Client: What chemical problem does this site pose?

Consultant: The target, a putative NTP binding protein with a STAS domain from Gammaproteobacteria, presents helices and loops that mix greasy side chains with charges of both signs. A binder must cover the former while finding partners for the latter. All structures and outcomes here are computed, and none is measured.

Client: The target sequence is: MSGLNIIDKGAGHYLVEGDLTFATIDKQTVKSLSFLTAYKEITLDLGQVRNTDSAGLALMIEWIKYCRAKRTLLRFSNVPKQLLSMARLSGFDQDAHFAVHLG

The starting antibody Fv is: VH: QVQLVQSGAEVKKPGSSVKVSCKASGYTDDDFIIHWVRQAPGQGLEWMGVIDIGGGDTDYNQRFKGRVTITADESTSTAYMELSSLRSEDTAVYYCARRNSGVTHANYWGQGTLVTVSS VL: DIVMTQTPLSLSVTPGQPASISCRSSRSYLFSDGSTNLHWYLQKPGQSPQLLIYKVSNRFIGVPDRFSGSGSGTDFTLKISRVEAEDVGVYYCSQAFLTRTTFGQGTKLEIK

Computed backbone of the complex, before any changes:
């Protein structure tokens, strides 16, 4: 069963695992943002994401906008190549959250 | 300055394929994103798809999925758009357009390539 | 996908008079930095499209200051304060949503 889980590993580090897709991202997923204020600095590790699509990128953008509004420093680690490719095609290649992973 | 030079006009029969090239010349860097846009006679602009020259990654307008293939040759700074199973309604001017890194607006456009599909 | 709707589709203007073109998107979309990627292009007769305005209100280099853009959310406007003969052509708004780009139907500007 493919799902989406965000696991608190402590000290501001979260593991995102499963599928980051239209199938797993629903209205509640988009609205469940409060974990991003639990620490001043958040790292979201995407290394256990199996499948992703444009909904995954859209959710990452919502996370970025929310953290900016809350003044939380957000970083991504182990970003899948699929998401980086979509980010570049979408014009996010100069955004610091993606640029550090691009070339 | 950057110039986008497209291949010449084509006359094609229904059922065949066409491949249009778009070569970037002048000053260019590694950050090279090309969009393809067509315009049927008397009609508006229609987005067909996009390619990242460096990695070859693409996305397409679903209307054309299955018939359009966008490719690139990074060594020559050239993008290609191939449209298969041509129909008369595919008669249009085909444009390539380039955008700079970090933005979504196209600031360089090719001269256009007329593709005429007729029996 | 975002649907872009322009009004009017055709506009005939006396030289020296103002012109206004409306662009409505089917939904609001903000980029990662909070900006809106709503752009305006002009296609003069027999030419390729050329960029006029990017990100709602920014004039591209070389574009006269008689052109201005405004708007937010789903409603955007291109204005020409004083139309000149060289402004003849078809005006397109566009918006990018992630990897995809959508154009409005176009507004043909003519001089009467």
């Amino acid at each position: 069963m493919s799902g989406l889980n965000i696991i608190d590993k402590g000290a501001g580090h979260y593991l995102v695992e499963g599928d980051l897709t239209f199938a797993t991202i629903d209205k509640q997923t988009v609205k469940s943002l409060s974990f991003l204020t639990a620490y001043k600095e958040i790292t979201l590790d995407l290394g256990q994401v199996r499948n992703t699509d444009s909904a995954g990128l859209a959710l990452m953008i919502e996370w970025i906008k929310y953290c900016r509004a809350k003044r939380t420093l957000l970083r991504f680690s182990n970003v899948p190549k699929q998401l980086l490719s979509m980010a570049r095609l979408s014009g996010f290649d100069q955004d610091a959250h993606f640029a550090v992973h691009l070339g | 300055q950057v110039q986008l030079v497209q291949s010449g006009a084509e006359v094609k029969k229904p059922g065949s394929s066409v491949k249009v090239s778009c070569k970037a010349s002048g000053y260019t860097d590694d950050d090279f994103i090309i969009h393809w846009v067509r315009q049927a006679p008397g009609q508006g602009l229609e987005w067909m798809g996009v390619i990242d020259i460096g990695g070859g990654d693409t996305d397409y307008n679903q209307r054309f999925k299955g018939r359009v293939t966008i490719t690139a040759d990074e060594s020559t700074s050239t993008a290609y758009m191939e449209l298969s199973s041509l129909r008369s309604e595919d008669t249009a001017v085909y444009y390539c357009a380039r955008r700079n890194s970090g933005v979504t607006h196209a600031n360089y456009w090719g001269q256009g390539t007329l593709v005429t599909v007729s029996s | 996908d975002i649907v872009m709707t322009q009004t009017p589709l055709s506009l005939s203007v006396t030289p020296g008079q103002p012109a206004s073109i409306s662009c409505r998107s089917s939904r609001s979309y903000l980029f990662s930095d909070g900006s809106t990627n709503l752009h305006w292009y002009l296609q003069k007769p027999g030419q390729s499209p050329q960029l006029l305005i990017y990100k709602v209100s920014n004039r591209f280099i070389g574009v006269p200051d008689r052109f201005s853009g405004s708007g937010s959310g789903t409603d955007f406007t291109l204005k020409i304060s004083r139309v000149e003969a060289e402004d003849v052509g078809v005006y397109y708004c566009s918006q990018a949503f992630l990897t995809r780009t959508t154009f409005g139907q176009g507004t043909k500007l003519e001089i009467k």

Consultant: Numbering runs sequentially along each chain. Binder residues carry VH or VL, and all others are the target's. Each candidate is built on, and compared with, the incumbent, the best design so far.

Client: What does tyrosine in place of VL Phe60 do?

Consultant: It ranks about level, so the starting design stays. Neither ring keeps in contact with the target, leaving the added hydroxyl no evident partner there.

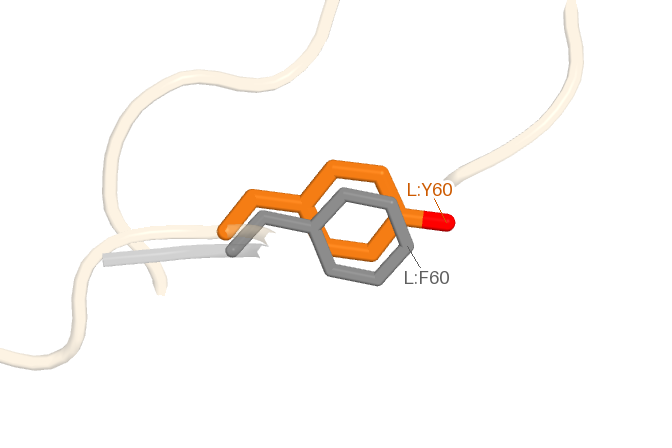
Tyrosine in place of VL Phe60, with no target residue near enough to draw; close-ups show old side chains gray, new ones orange and target residues blue. Dashes in these pictures mark polar contacts in a single prediction; the text goes by what most predictions agree on, which may be fewer bonds.

Client: And glutamate in place of VH Asp31?

Consultant: Predicted binding is essentially unchanged, and the edit is dropped. The aspartate in CDR-H1 sits near the like-charged Asp93, while the longer glutamate forms a salt bridge with Arg88. A more attractive pairing need not improve the whole design.

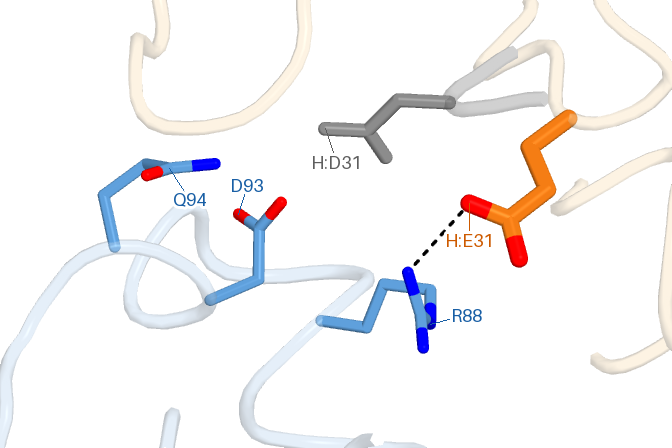
Glutamate in place of VH Asp31, beside Arg88, Asp93 and Gln94.

Client: What about phenylalanine in place of VH Ala106?

Consultant: This candidate ranks higher and becomes the incumbent. The contacts don't explain why: neither residue at this CDR-H3 position engages the target steadily, and VH Arg99 loses its hydrogen bond to the Leu89 backbone.

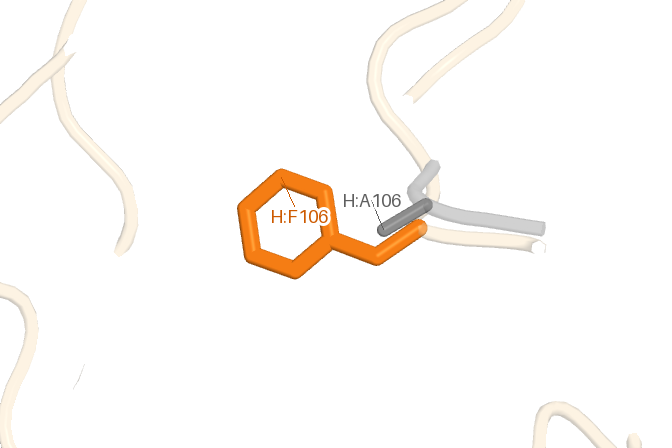
Phenylalanine in place of VH Ala106, with no target residue within drawing range.

Client: Suppose we put asparagine in place of VH Asp57, lysine in place of VH Gly102 and leucine in place of VH Thr104?

Consultant: The calculation strongly disfavors that, and yields no reliable complex. In the incumbent, VH Asp57 hydrogen-bonds to Ser85, the VH Gly102 backbone bonds to Asp93, and VH Thr104 grazes Ser90. A side chain might crowd the glycine's close approach, but no edit can be singled out.

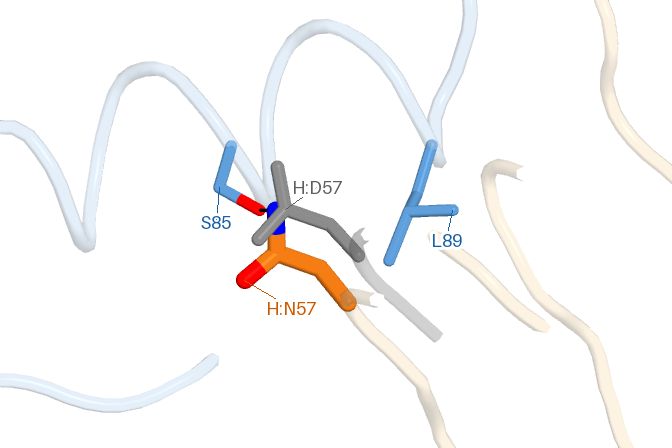
Asparagine in place of VH Asp57, near Ser85 and Leu89.

Client: How does asparagine in place of VL Thr99 fare?

Consultant: Predicted binding is much weaker. Both residues, in CDR-L3, lie against Leu89 and make a backbone hydrogen bond to Ser90. Elsewhere, VH Arg99 regains the Leu89 backbone but loses a salt bridge to Asp93, and VH Ile33 leaves Arg88. Threonine's methyl group may suit the leucine better than a polar amide does.

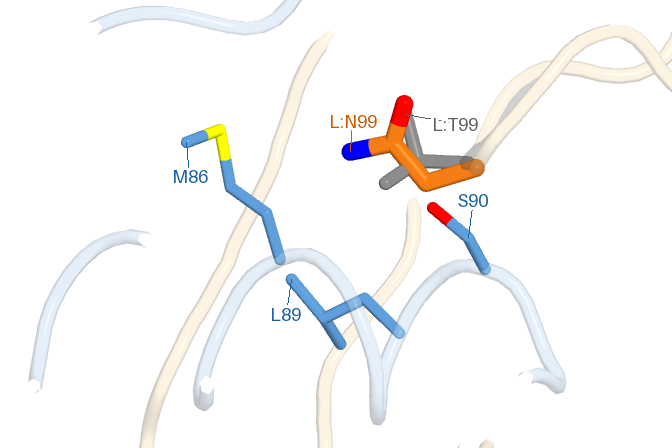
Asparagine in place of VL Thr99, with Met86, Leu89 and Ser90.

Client: What of asparagine in place of VH Thr58, glutamate in place of VH Asp59 and leucine in place of VH Gly102?

Consultant: It ranks far lower, with no trustworthy placement on the target. The original CDR-H2 residues only brush Leu89, whereas the glycine bonds to Asp93. Replacing that glycine again accompanies a collapse, which is suggestive, though the edit is never isolated.

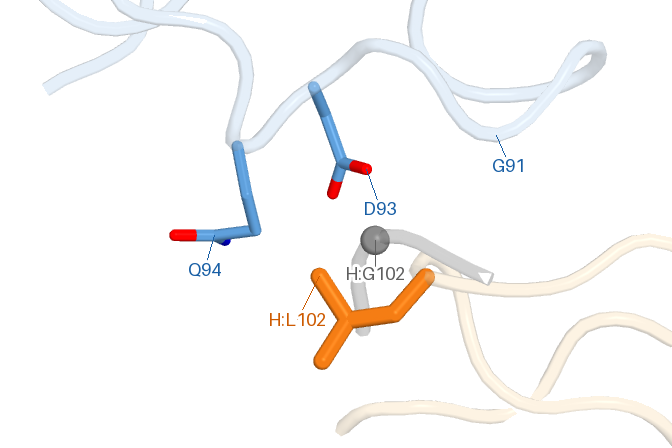
Leucine in place of VH Gly102, near Gly91, Asp93 and Gln94.

Client: And leucine in place of VH Ile33, glutamine in place of VH Val103 and phenylalanine in place of VL Asp33?

Consultant: By the model, this is more likely to bind, and all three edits carry forward. The binder shifts on the target. VL Asp33 only skimmed Arg68, but the phenylalanine lies against Ala58, Ile61 and Glu62, its backbone bonding to Glu62. VH Leu33 rests on Leu89 where isoleucine met Arg88, and VH Gln103, like valine, just grazes Gly91. VL Tyr29 also reaches Lys27. Better coverage of greasy surface is a plausible reason, but the credit cannot be divided.

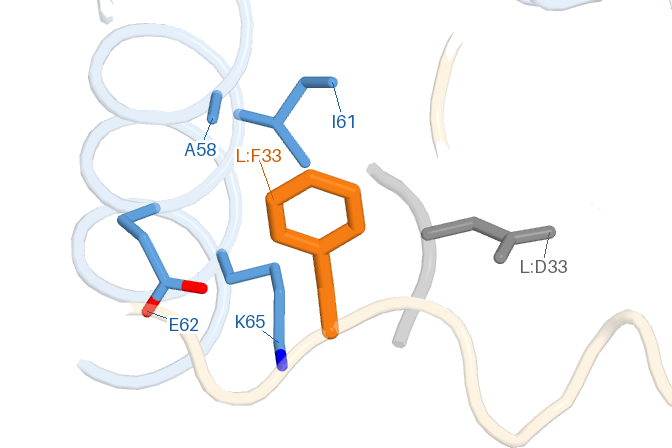
Phenylalanine in place of VL Asp33, near Ala58, Ile61, Glu62 and Lys65, with the old binder overlaid on the new pose.

Client: What happens with lysine in place of VH Arg99?

Consultant: It falls far below the incumbent in rank. Arginine hydrogen-bonds to the backbone of Arg88 and Leu89, while lysine holds no lasting contact, and the bond from VH Gly102 to Asp93 disappears too. The charge is the same, so arginine's reach and broad hydrogen-bonding group probably matter.

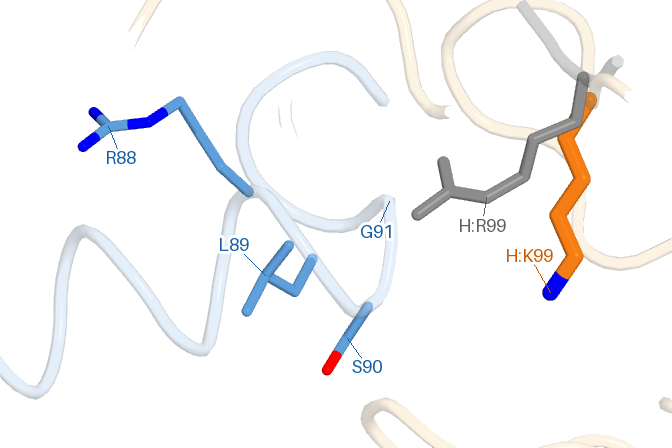
Lysine in place of VH Arg99, beside Arg88, Leu89, Ser90 and Gly91.

Client: And glycine in place of VL Ser32?

Consultant: Predicted binding is weaker. In the shifted pose, this CDR-L1 serine hydrogen-bonds to Glu62 and Lys65, and glycine hardly reaches either. These charged neighbors seem to want a polar partner.

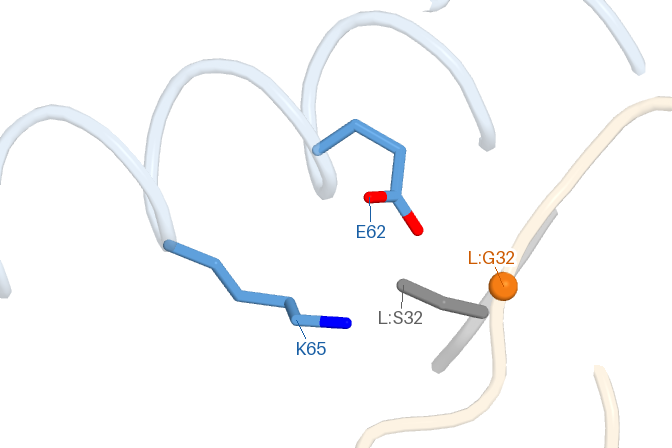
Glycine in place of VL Ser32, near Glu62 and Lys65.

Client: How about isoleucine in place of VH Leu33, lysine in place of VH Arg99 and aspartate in place of VL Ser32?

Consultant: The set is heavily disfavored by the calculation. VH Ile33 still meets Leu89, and VL Asp32 forms a salt bridge with Lys65, but VH Lys99 again lacks arginine's bonds to the target backbone. The lysine is the likeliest cause, since it does badly alone.

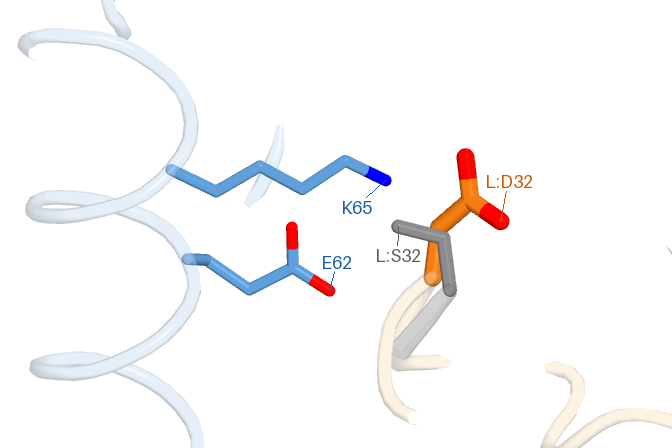
Aspartate in place of VL Ser32, with Glu62 and Lys65.

Client: What about proline in place of VH Leu33, valine in place of VL Ser32 and leucine in place of VL Phe33?

Consultant: The model finds this far less likely to bind and cannot settle on a complex. The edits alter the contact with Leu89, remove the hydroxyl serving Glu62 and Lys65, and take the ring off Ala58 and Ile61. Any of these could contribute.

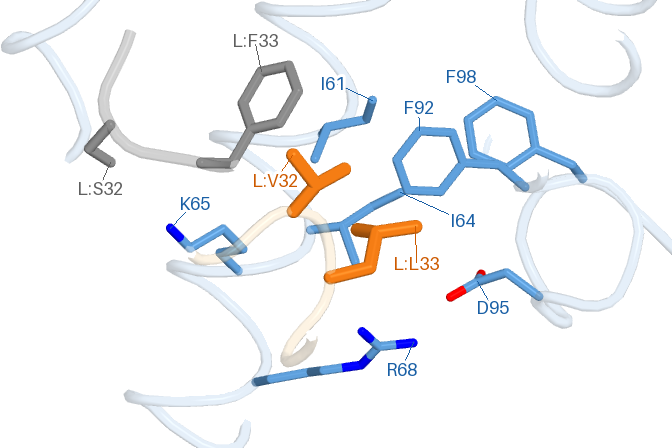
Leucine in place of VL Phe33 and valine in place of VL Ser32, overlaid on the earlier pose near Ile61, Lys65, Arg68 and Phe92.

Client: And serine in place of VH Leu33, asparagine in place of VH Asp57 and aspartate in place of VL Thr99?

Consultant: That ranks much lower, without a dependable binding arrangement. All three original residues lie against Leu89. Stripping away nonpolar cover and bringing a new charge to that leucine may be costly, though the edits' effects are inseparable.

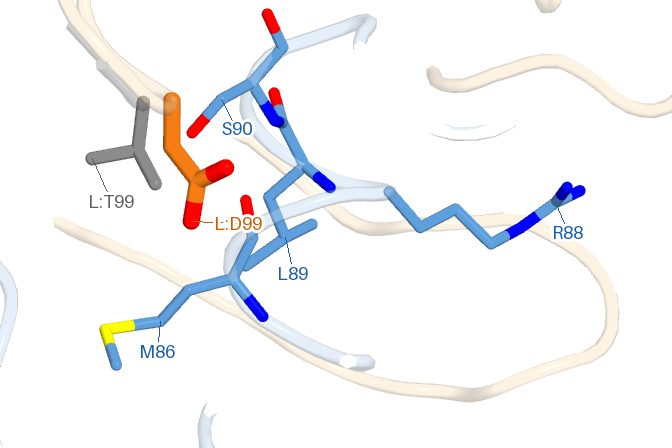
Aspartate in place of VL Thr99, overlaid on the earlier pose near Met86, Arg88, Leu89 and Ser90.

Client: What of phenylalanine in place of VH Asp29, serine in place of VH Asp57 and aspartate in place of VL Ser32?

Consultant: Predicted binding is stronger, making this the incumbent. VH position 29 stays clear of the target. VH Ser57 keeps the hydrogen bond to Ser85 and the contact with Leu89, now without a charge. VL Asp32 bonds through its backbone to Glu62 and Lys65 and adds a salt bridge to Lys65, this time with VH Arg99 intact. Either contacting edit could help, but neither is tested alone.

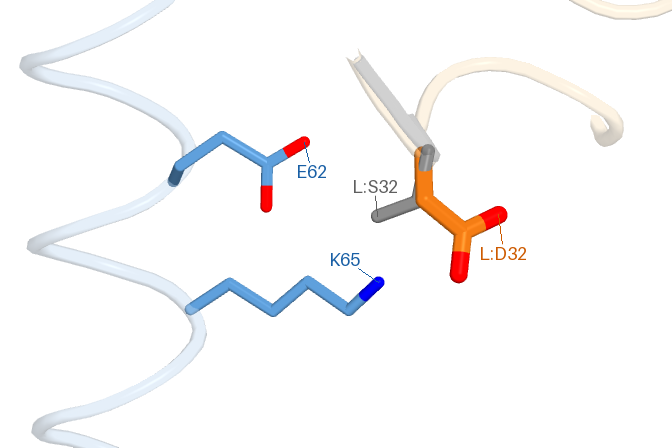
Aspartate in place of VL Ser32, beside Glu62 and Lys65.

Client: Suppose we put threonine in place of VH Asp30, threonine in place of VH Ser101 and methionine in place of VL Ala96?

Consultant: The calculation disfavors it. VH Thr30 loses aspartate's backbone bond to Arg88, and VH Thr101 keeps the backbone bond to Gln94 but not serine's side-chain bond. VL Met96 gains contact with Ser90, apparently too little to compensate, and the salt bridge from VL Asp32 to Lys65 also goes.

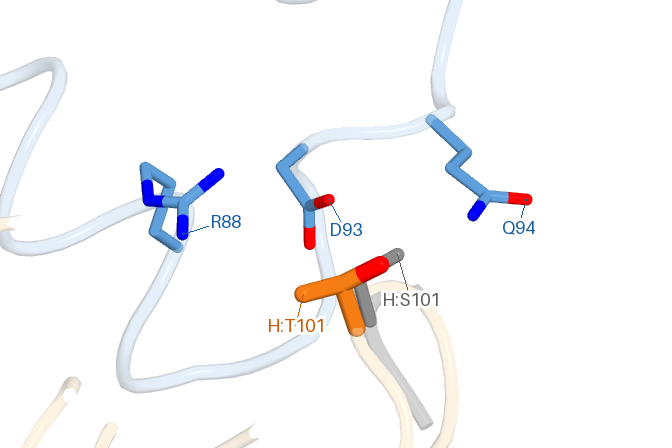
Threonine in place of VH Ser101, near Arg88, Asp93 and Gln94.

Client: And those same two threonines, with arginine in place of VH Asn100?

Consultant: This also ranks below the incumbent. VH Arg100, like asparagine, finds no steady partner on the target. The threonines give up the bonds to Arg88 and Gln94, and the Lys65 salt bridge is lost again. Suspicion falls on the shared pair, though on neither individually.

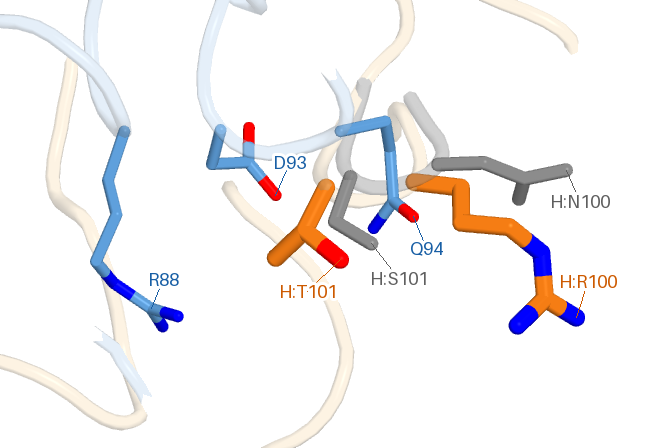
Threonine in place of VH Ser101 and arginine in place of VH Asn100, near Arg88, Asp93 and Gln94.

Client: What does glutamate in place of VH Asp52 do?

Consultant: It makes predicted binding far weaker. Both acids, in CDR-H2, lie against Arg88 and form a salt bridge with it. Across the interface, however, VL Tyr29 and VL Leu30 lose their packing around Asp26 and Lys27, while VL Phe33 gains other contacts. The extra methylene may preserve the bridge only by displacing the binder.

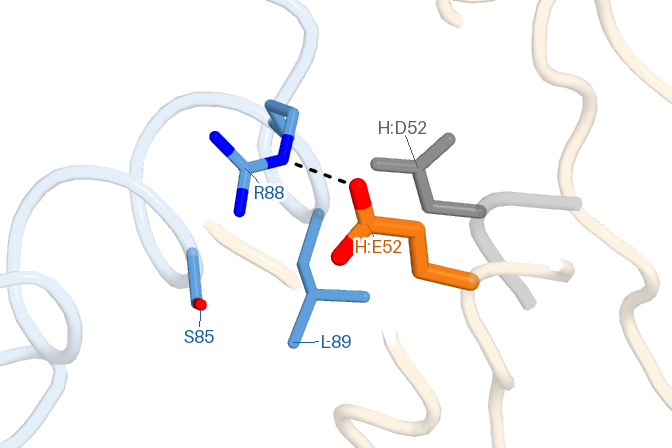
Glutamate in place of VH Asp52, with Ser85, Arg88 and Leu89.

Client: And that glutamate with asparagine in place of VL Phe31 and tyrosine in place of VL Thr99?

Consultant: Binding is much less likely by the model, and no credible complex emerges. The glutamate already does poorly alone. In addition, a small amide replaces the ring nestled among Ile25, Val30, Ala55 and Ala58, and a bulky tyrosine may crowd Leu89.

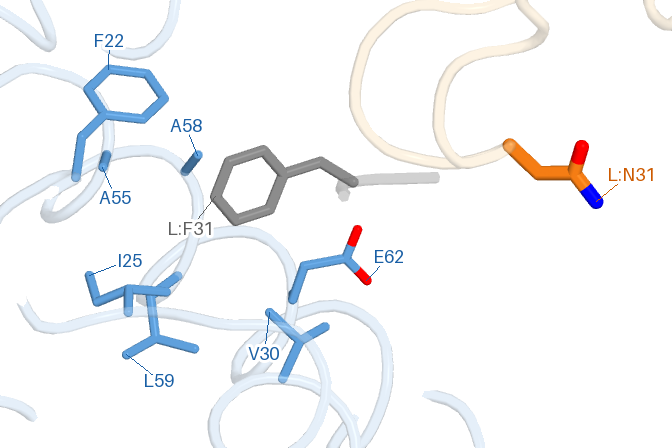
Asparagine in place of VL Phe31, overlaid on the earlier pose near Ile25, Val30, Ala55 and Ala58.

Client: How about asparagine in place of VH Ser101, tryptophan in place of VL Phe31 and serine in place of VL Thr99?

Consultant: The candidate ranks far lower. VH Asn101 loses the bonds to Gln94, and VL Trp31 reaches Leu59 but leaves Ile25. VL Ser99 keeps threonine's contacts without its methyl group, while neighboring VL Leu98 loses Ala58 and its backbone bond to Ser90. Several small mismatches may add up.

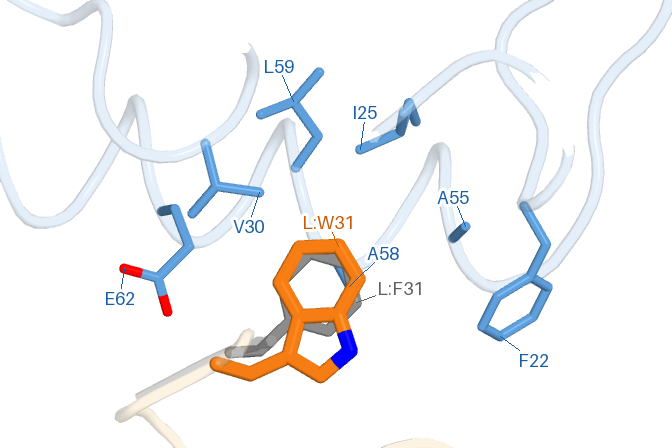
Tryptophan in place of VL Phe31, among Ile25, Val30, Ala55, Ala58, Leu59 and Glu62.

Client: Which design comes out best overall?

Consultant: The incumbent carrying VH Phe29, VH Leu33, VH Ser57, VH Gln103, VH Phe106, VL Asp32 and VL Phe33. It ranks far above the start, with a confidently predicted interface.

Its sequence is: VH: QVQLVQSGAEVKKPGSSVKVSCKASGYTFDDFLIHWVRQAPGQGLEWMGVIDIGGGSTDYNQRFKGRVTITADESTSTAYMELSSLRSEDTAVYYCARRNSGQTHFNYWGQGTLVTVSS VL: DIVMTQTPLSLSVTPGQPASISCRSSRSYLFDFGSTNLHWYLQKPGQSPQLLIYKVSNRFIGVPDRFSGSGSGTDFTLKISRVEAEDVGVYYCSQAFLTRTTFGQGTKLEIK

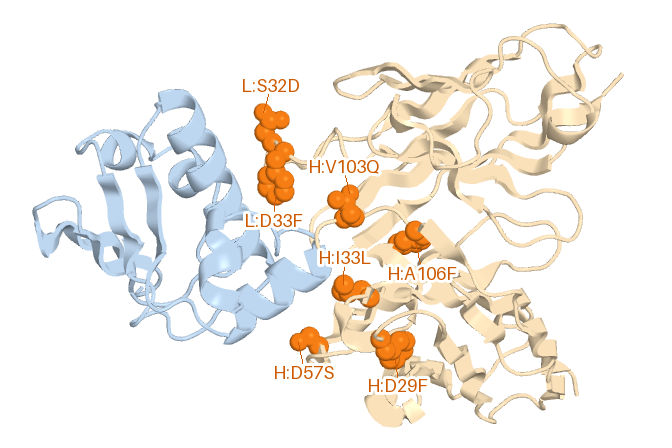
The final complex, with the target pale blue, the binder pale orange and side chains that differ from the start as orange spheres.

Client: So what does this target want from a binder?

Consultant: The predictions favor nonpolar cover in two areas. VL Leu30, VL Phe31, VL Phe33 and VL Leu98 spread over the surface formed by Ile25, Val30, Ala58 and Ile61, while VH Leu33, VH Val50 and VL Thr99 surround Leu89.

Around these, they favor precisely sized polar partners: arginine at VH 99 for the Arg88 and Leu89 backbone, aspartate at VH 52 for Arg88, and aspartate or serine at VL 32 for Lys65. The favored design also has VH Ser57 for Ser85, and VH Asp30, VH Ser101 and VH Gly102 for Arg88, Gln94 and Asp93, although support for these comes only from combined edits.

The clearest things to avoid, by the calculation, are lysine at VH 99, glutamate at VH 52, asparagine at VL 99 and glycine at VL 32. At this site, keeping a charge or even a salt bridge does not make up for a side chain of the wrong length or shape.